Client: The target is the phosphonate C-P lyase system protein PhnH from Propionibacteriaceae.

Target sequence, possibly a single domain: MHRRGHHHPDGAGRRVGTPDRDRRRVRGDPVTTAQTVLLDETERQQVFRACLDALSQPGTARPLQVTRHAAARLPMLALTDLMTPIAALGDDPDTRTAVEEIAALTRAPISTVGAARWVLAGPDLTADRLAELPQGSDEEPQLGAMLVVPLPAGTPHRYRLSGPGIKDHRELELTLSPELVRARADLLTDYPRGFDLLCVTADARVIGLPRTTEITNITEEQR

Starting minibinder: GVEVEVLKIANKLHAVIDVEIGGKKMTFLRELPIGVEDIDNEELLREAVERAVEEAVEDARRRQ

Computed backbone of the complex, before any changes:
Amino acid sequence: MHRRGHHHPDGAGRRVGTPDRDRRRVRGDPVTTAQTVLLDETERQQVFRACLDALSQPGTARPLQVTRHAAARLPMLALTDLMTPIAALGDDPDTRTAVEEIAALTRAPISTVGAARWVLAGPDLTADRLAELPQGSDEEPQLGAMLVVPLPAGTPHRYRLSGPGIKDHRELELTLSPELVRARADLLTDYPRGFDLLCVTADARVIGLPRTTEITNITEEQR
Amino acid sequence: GVEVEVLKIANKLHAVIDVEIGGKKMTFLRELPIGVEDIDNEELLREAVERAVEEAVEDARRRQ
Repeated sequence: MHRRGHHHPDGAGRRVGTPDRDRRRVRGDPVTTAQTVLLDETERQQVFRACLDALSQPGTARPLQVTRHAAARLPMLALTDLMTPIAALGDDPDTRTAVEEIAALTRAPISTVGAARWVLAGPDLTADRLAELPQGSDEEPQLGAMLVVPLPAGTPHRYRLSGPGIKDHRELELTLSPELVRARADLLTDYPRGFDLLCVTADARVIGLPRTTEITNITEEQR
Repeated sequence: GVEVEVLKIANKLHAVIDVEIGGKKMTFLRELPIGVEDIDNEELLREAVERAVEEAVEDARRRQ
């Protein structure tokens, strides 16, 4: 037990750091490996641009070029702040931990799903969980949630997309399940109300599926 | 300047450390190497926080 030392931390959410270190801190201690740093301005701009472009041109895949954070965390790390309530959707503890860590870095408050502007989906995402998302109101449709959906690796399904930002139609492959696509369509019935999806692929790309995008499964399931 | 807050995430203690150098603010999140049961041990908590702050400040200087 050394010293280096200091009095007990302050009680009001601020703790006094010693003006000096000392206690024999040396390069390479184990605490360094657990350190996380909020995105710098250049990183934030790259992620913001990728997300904006993905939503403006739905179905296009935009690379997330920041690699020191899990890709699925990047949209919320870049785009939330103390005015942006966030939540985890579902009961997966790793997803809840991710949201807590994002909130600590960006100062976003953690809220219920129904009050959140940005929501991180866990691997337990289902049709029933999509129904928990806020859709806003006719007066404030922007209060509908942005749901970040980490997509698994695996065999994709084929979809046809149409709507604003798409000339005619666009076809793409996603591992987003047809059940979730059908549930989304069933829930998004009161435009301009709705929620939007930002899908994050296993190879760190973001794909936007705003509420205005029509999605039709064209895999051979129609047989 | 430096501001710090201790919080619990996933049943582990962390420090959120804001470092401002030359008008640029950087925010660090560090897991503290003490258990939640040690939160009332003022000397251990103080020492863990001091180390975390020192490391965050050094890192911030390298990033400037």

Consultant: All the structures and binding effects discussed here come from prediction rather than measurement.

Client: With the starting binder as the reference, what do the replacements E42L and R51Q do?

Consultant: They are predicted to impair binding. Binder helix residue Arg51 lies against target Arg25 despite their like charges, while Glu42 has no lasting partner. Relieving that repulsion might seem helpful, but the design cannot be placed reliably, and the contacts don't explain why.

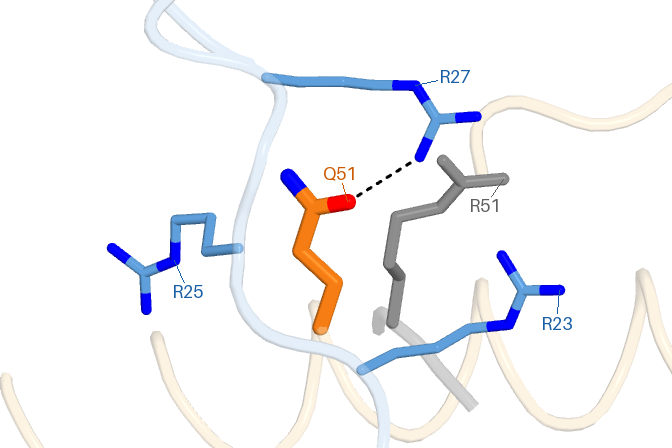
R51Q near target Arg23, Arg25 and Arg27, with the old side chain gray, the new one orange and target residues blue. In every panel, a dashed line is a polar contact in that particular model; some don't hold up in repeat predictions, and the text doesn't count them.

Client: What about D18Q with D59H?

Consultant: The modelled interface deteriorates sharply, leaving no dependable pose. In the reference, binder Asp18 forms a salt bridge with target Arg107, and binder Asp59 hydrogen-bonds to target Gln35. Disturbing either could be responsible.

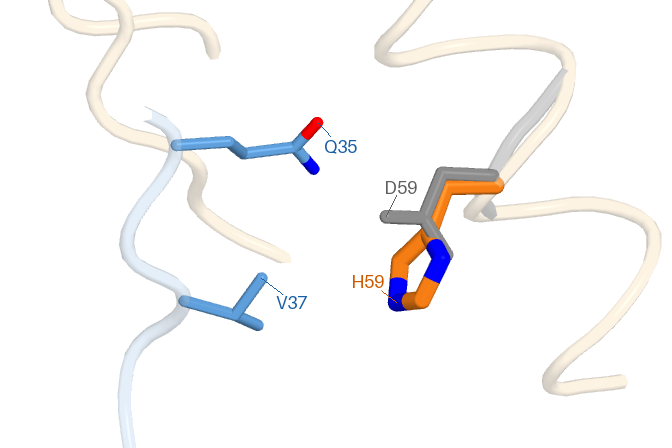
D59H laid onto the earlier pose, beside target Gln35 and Val37.

Client: And E55Q alone?

Consultant: It is predicted to impair binding severely. Binder Glu55 makes a salt bridge from the helix to target Arg25, and with glutamine the placement becomes uncertain. The side chains are similar in size, so charge probably matters in this pose.

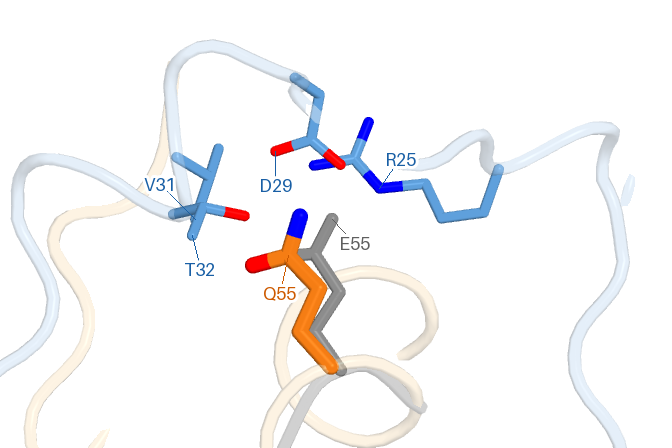
E55Q laid onto the earlier pose, with target Arg25, Asp29, Val31 and Thr32.

Client: How does L29M fare?

Consultant: The modelled interface deteriorates. Leu29, on the binder's third strand, makes a backbone hydrogen bond with target Thr36 and nestles against target helix residues Glu101, Ala104 and Leu105. In a different pose, methionine keeps most of this and leans on Thr36, but loses Ala104. Branched leucine may fit the helix better.

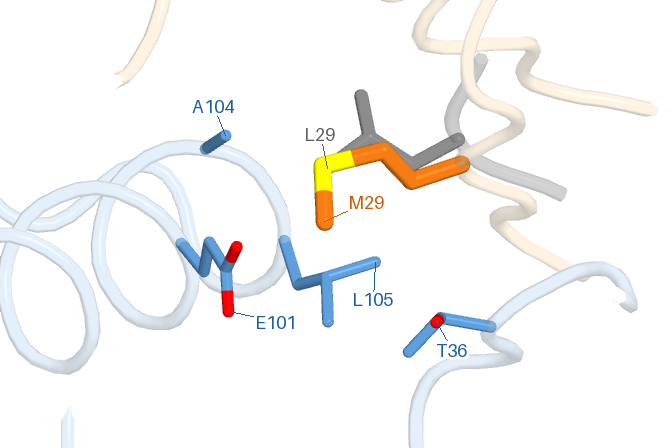
L29M among target Thr36, Glu101, Ala104 and Leu105.

Client: What happens with V16E and R30L?

Consultant: This pair is predicted to impair binding greatly, and no convincing pose emerges. Binder Val16 ordinarily touches target Ala104, while binder Arg30 hydrogen-bonds to target Gln35. Burying a charge against alanine could be costly, though the two effects aren't separated.

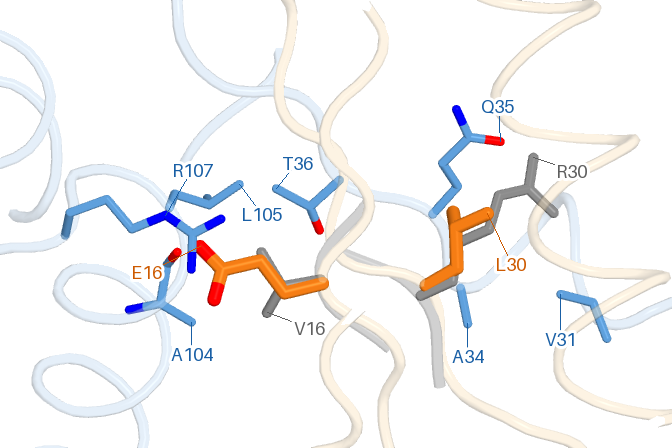
V16E and R30L laid onto the earlier pose, with target residues including Gln35, Ala104 and Arg107.

Client: What does I9V do?

Consultant: The modelled interface deteriorates badly. Ile9, on the binder's first strand, rests against target Glu100 and Glu101, whereas the valine design finds no reliable position. Isoleucine's extra carbon may be needed to reach the nonpolar stems of those glutamates.

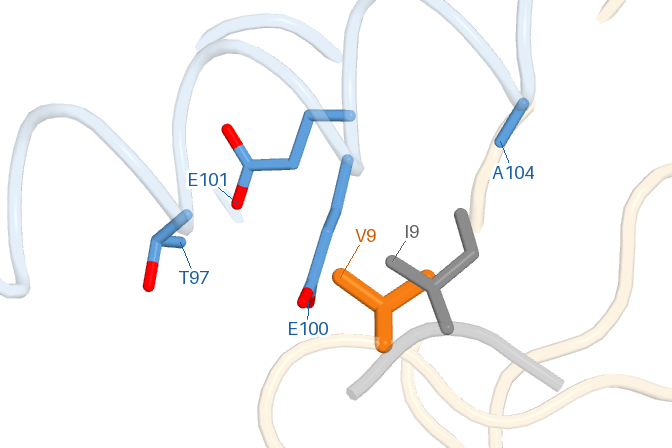
I9V beside target Thr97, Glu100, Glu101 and Ala104.

Client: How about F28Y with R46E?

Consultant: The modelled interface improves, and this design becomes the reference. Binder Tyr28 lies against target Gln35 and Val37, as phenylalanine does. Binder Arg46 only grazes target Thr18, and its glutamate replacement has no regular partner. The pose shifts, and tyrosine's hydroxyl may suit the partly polar surface, but neither replacement can take the credit alone.

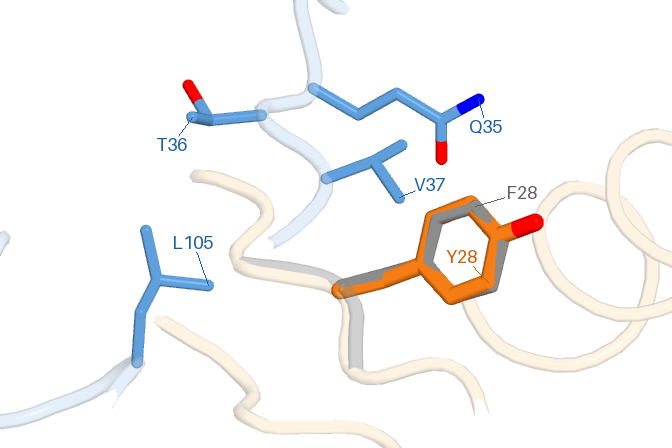
F28Y with the old binder laid onto the new pose, near target Gln35, Thr36, Val37 and Leu105.

Client: What follows from L29Y and R30Q?

Consultant: They are predicted to impair binding heavily, with no trustworthy placement. Tyrosine may be too bulky where binder Leu29 meets the target helix. Glutamine could also disturb the hydrogen bonds that binder Arg30 now makes to target Thr33 and Gln35.

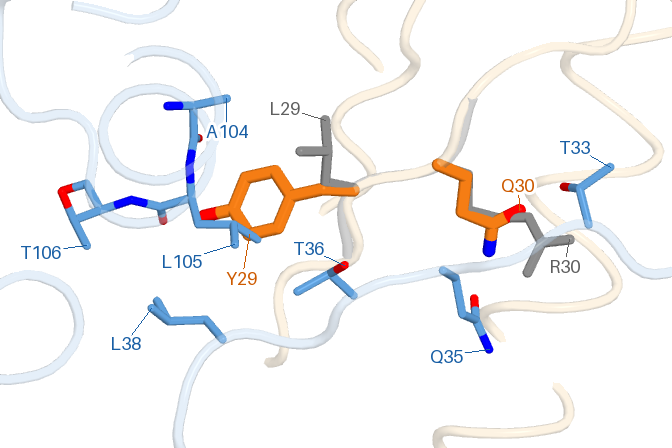
L29Y and R30Q laid onto the earlier pose, with target residues including Thr33, Gln35, Ala104 and Leu105.

Client: And K25M with E37K?

Consultant: The modelled interface deteriorates markedly. Neither binder position, on the third strand and in a loop respectively, holds a lasting contact before or after. The pose shifts, but direct contacts leave the loss unexplained.

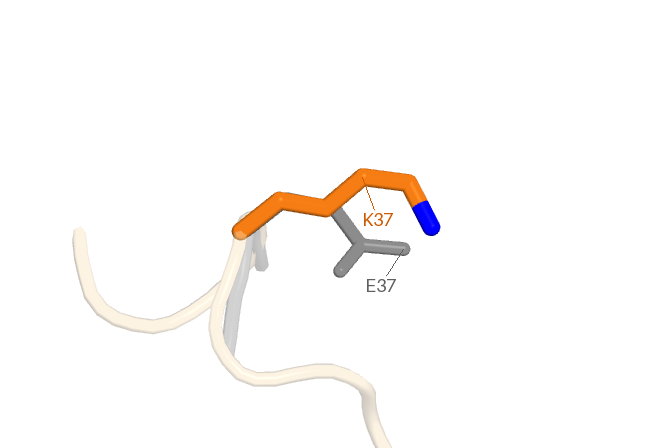
E37K with the old binder laid onto the new pose and no target residue close enough to draw.

Client: What does R30V do?

Consultant: It is predicted to improve binding and is carried into the reference. Binder Val30 gives up arginine's hydrogen bonds to target Thr33 and Gln35, yet still sits against Gln35 in a shifted pose. Those bonds appear dispensable, and valine's preference for strands may steady the binder strand that pairs with the target.

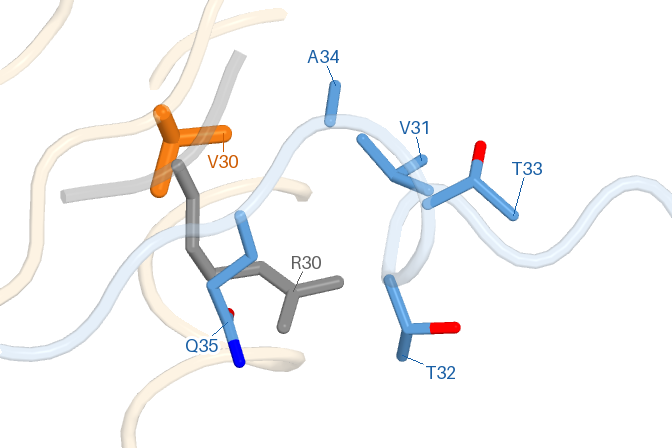
R30V alongside target Val31, Thr32, Thr33, Ala34 and Gln35.

Client: How do D18Y and L29T fare together?

Consultant: The modelled interface deteriorates steeply, and the binder's position is unresolved. Tyrosine lacks binder Asp18's charge for pairing with target Arg107, and threonine offers the target helix less nonpolar surface than leucine. Either may contribute.

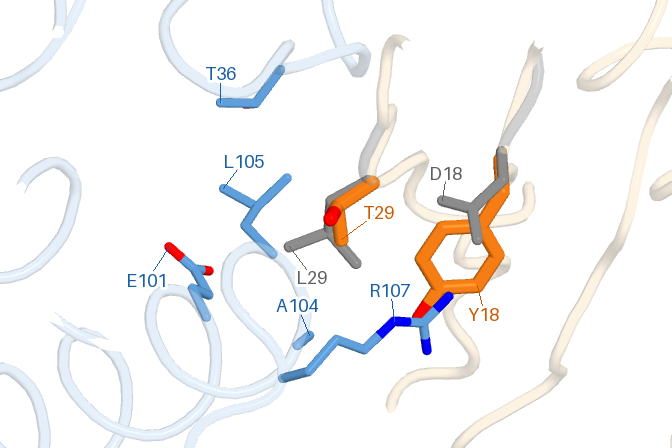
D18Y and L29T laid onto the earlier pose, with target Thr36, Glu101, Ala104, Leu105 and Arg107.

Client: What about R51E?

Consultant: Predicted binding is essentially unchanged, so the reference stays. Binder Arg51 now merely brushes target Asp29 and Val31, and glutamate makes no persistent contact, suggesting a peripheral position. The pose shifts and binder Ala10 loses its backbone hydrogen bond to target Glu100, at no evident net cost.

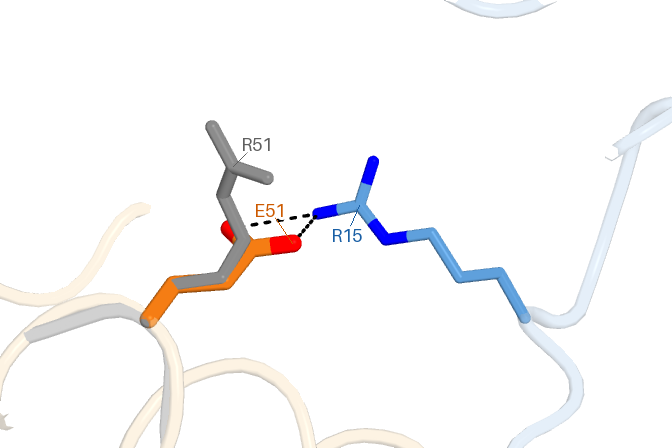
R51E with the old binder laid onto the new pose, near target Arg15.

Client: And D38E with E55L?

Consultant: These are predicted to impair binding. Binder loop position 38 has no stable contact either way. Binder Glu55 now rests on target Val31, and so does leucine, in a shifted pose. The contacts offer no clear cause.

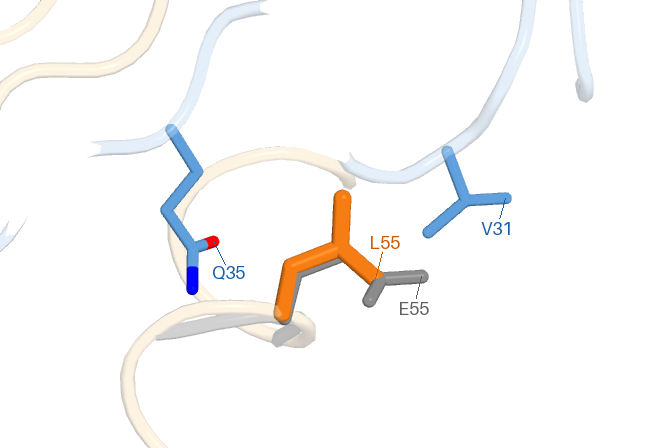
E55L with the old binder laid onto the new pose, beside target Val31 and Gln35.

Client: What comes of D18N and L29A?

Consultant: The modelled interface deteriorates greatly, with no credible pose. Asparagine keeps binder Asp18's shape but removes the charge facing target Arg107. Alanine probably leaves a gap where binder Leu29 meets target Ala104 and Leu105. Their shares of the loss are unknown.

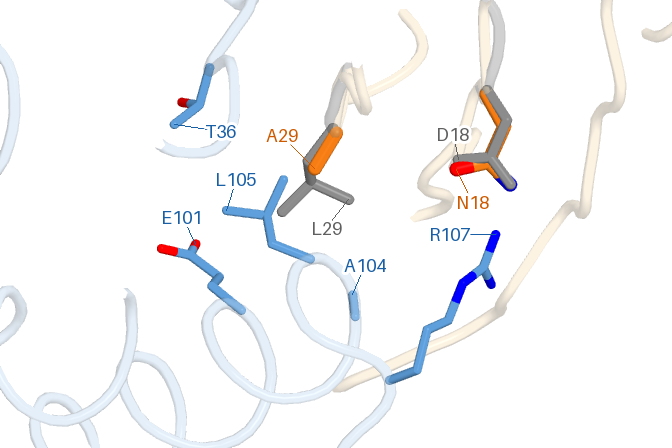
D18N and L29A laid onto the earlier pose, with target Thr36, Glu101, Ala104, Leu105 and Arg107.

Client: How about D18S with N41D?

Consultant: Together they are predicted to impair binding severely. The pose shifts, and binder Ser18 offers no lasting contact in place of the salt bridge to target Arg107. Binder loop position 41 has no regular partner in either design, so the lost bridge is the likelier cause, though it isn't isolated.

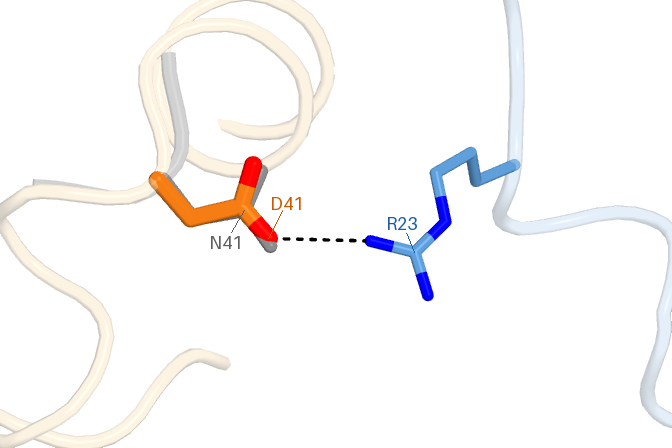
N41D with the old binder laid onto the new pose, near target Arg23.

Client: What do L29E and D40H do?

Consultant: The modelled interface deteriorates sharply, and the placement is uncertain. Binder Asp40 has no stable target contact in the reference. Replacing binder Leu29 with glutamate would put a charge against nonpolar target Ala104 and Leu105, near the like-charged Glu101, which plausibly explains much of the loss.

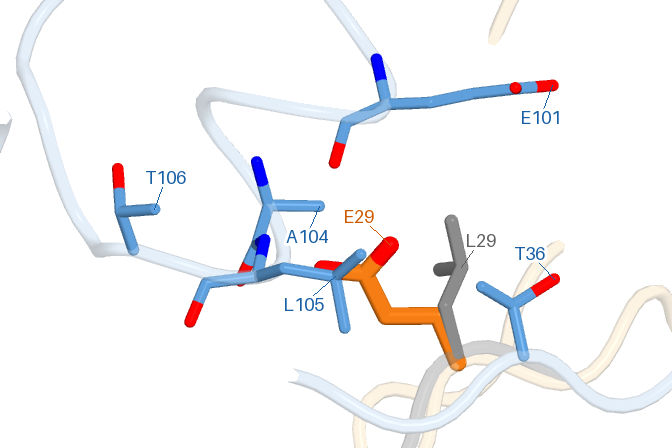
L29E laid onto the earlier pose, with target Thr36, Glu101, Ala104, Leu105 and Thr106.

Client: Which design is best overall?

Consultant: The one carrying F28Y, R30V and R46E. Its interface is modelled with confidence, and its predicted binding is far better than the starting design's.

Its sequence: GVEVEVLKIANKLHAVIDVEIGGKKMTYLVELPIGVEDIDNEELLEEAVERAVEEAVEDARRRQ

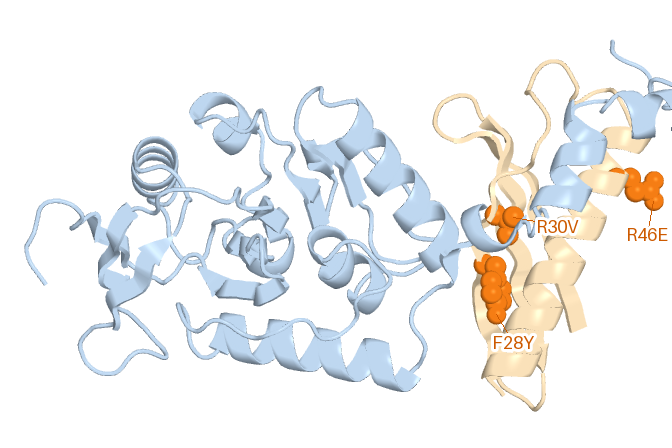
The whole final complex, with the target pale blue, the binder pale orange and the side chains from F28Y, R30V and R46E as orange spheres.

Client: What does this target want from a binder?

Consultant: The predictions favor a strand that pairs backbone to backbone, through binder Thr27 and Leu29, with target Leu38 and Thr36. Along that binder strand, they favor leucine at 29 against the target helix, an aromatic ring at 28 over target Gln35 and Val37, and valine rather than arginine at 30. Nonpolar binder Ile9 and Val16 cover more of the helix, while acidic binder Glu5 and Asp18 pair with target Arg107.

They argue against shortening binder Ile9, neutralizing Glu55 or exchanging Leu29 for methionine. Removing Asp18's charge, putting an acid at binder position 16, or making position 29 small, polar or bulky also looks unfavorable, though that evidence comes only from paired replacements.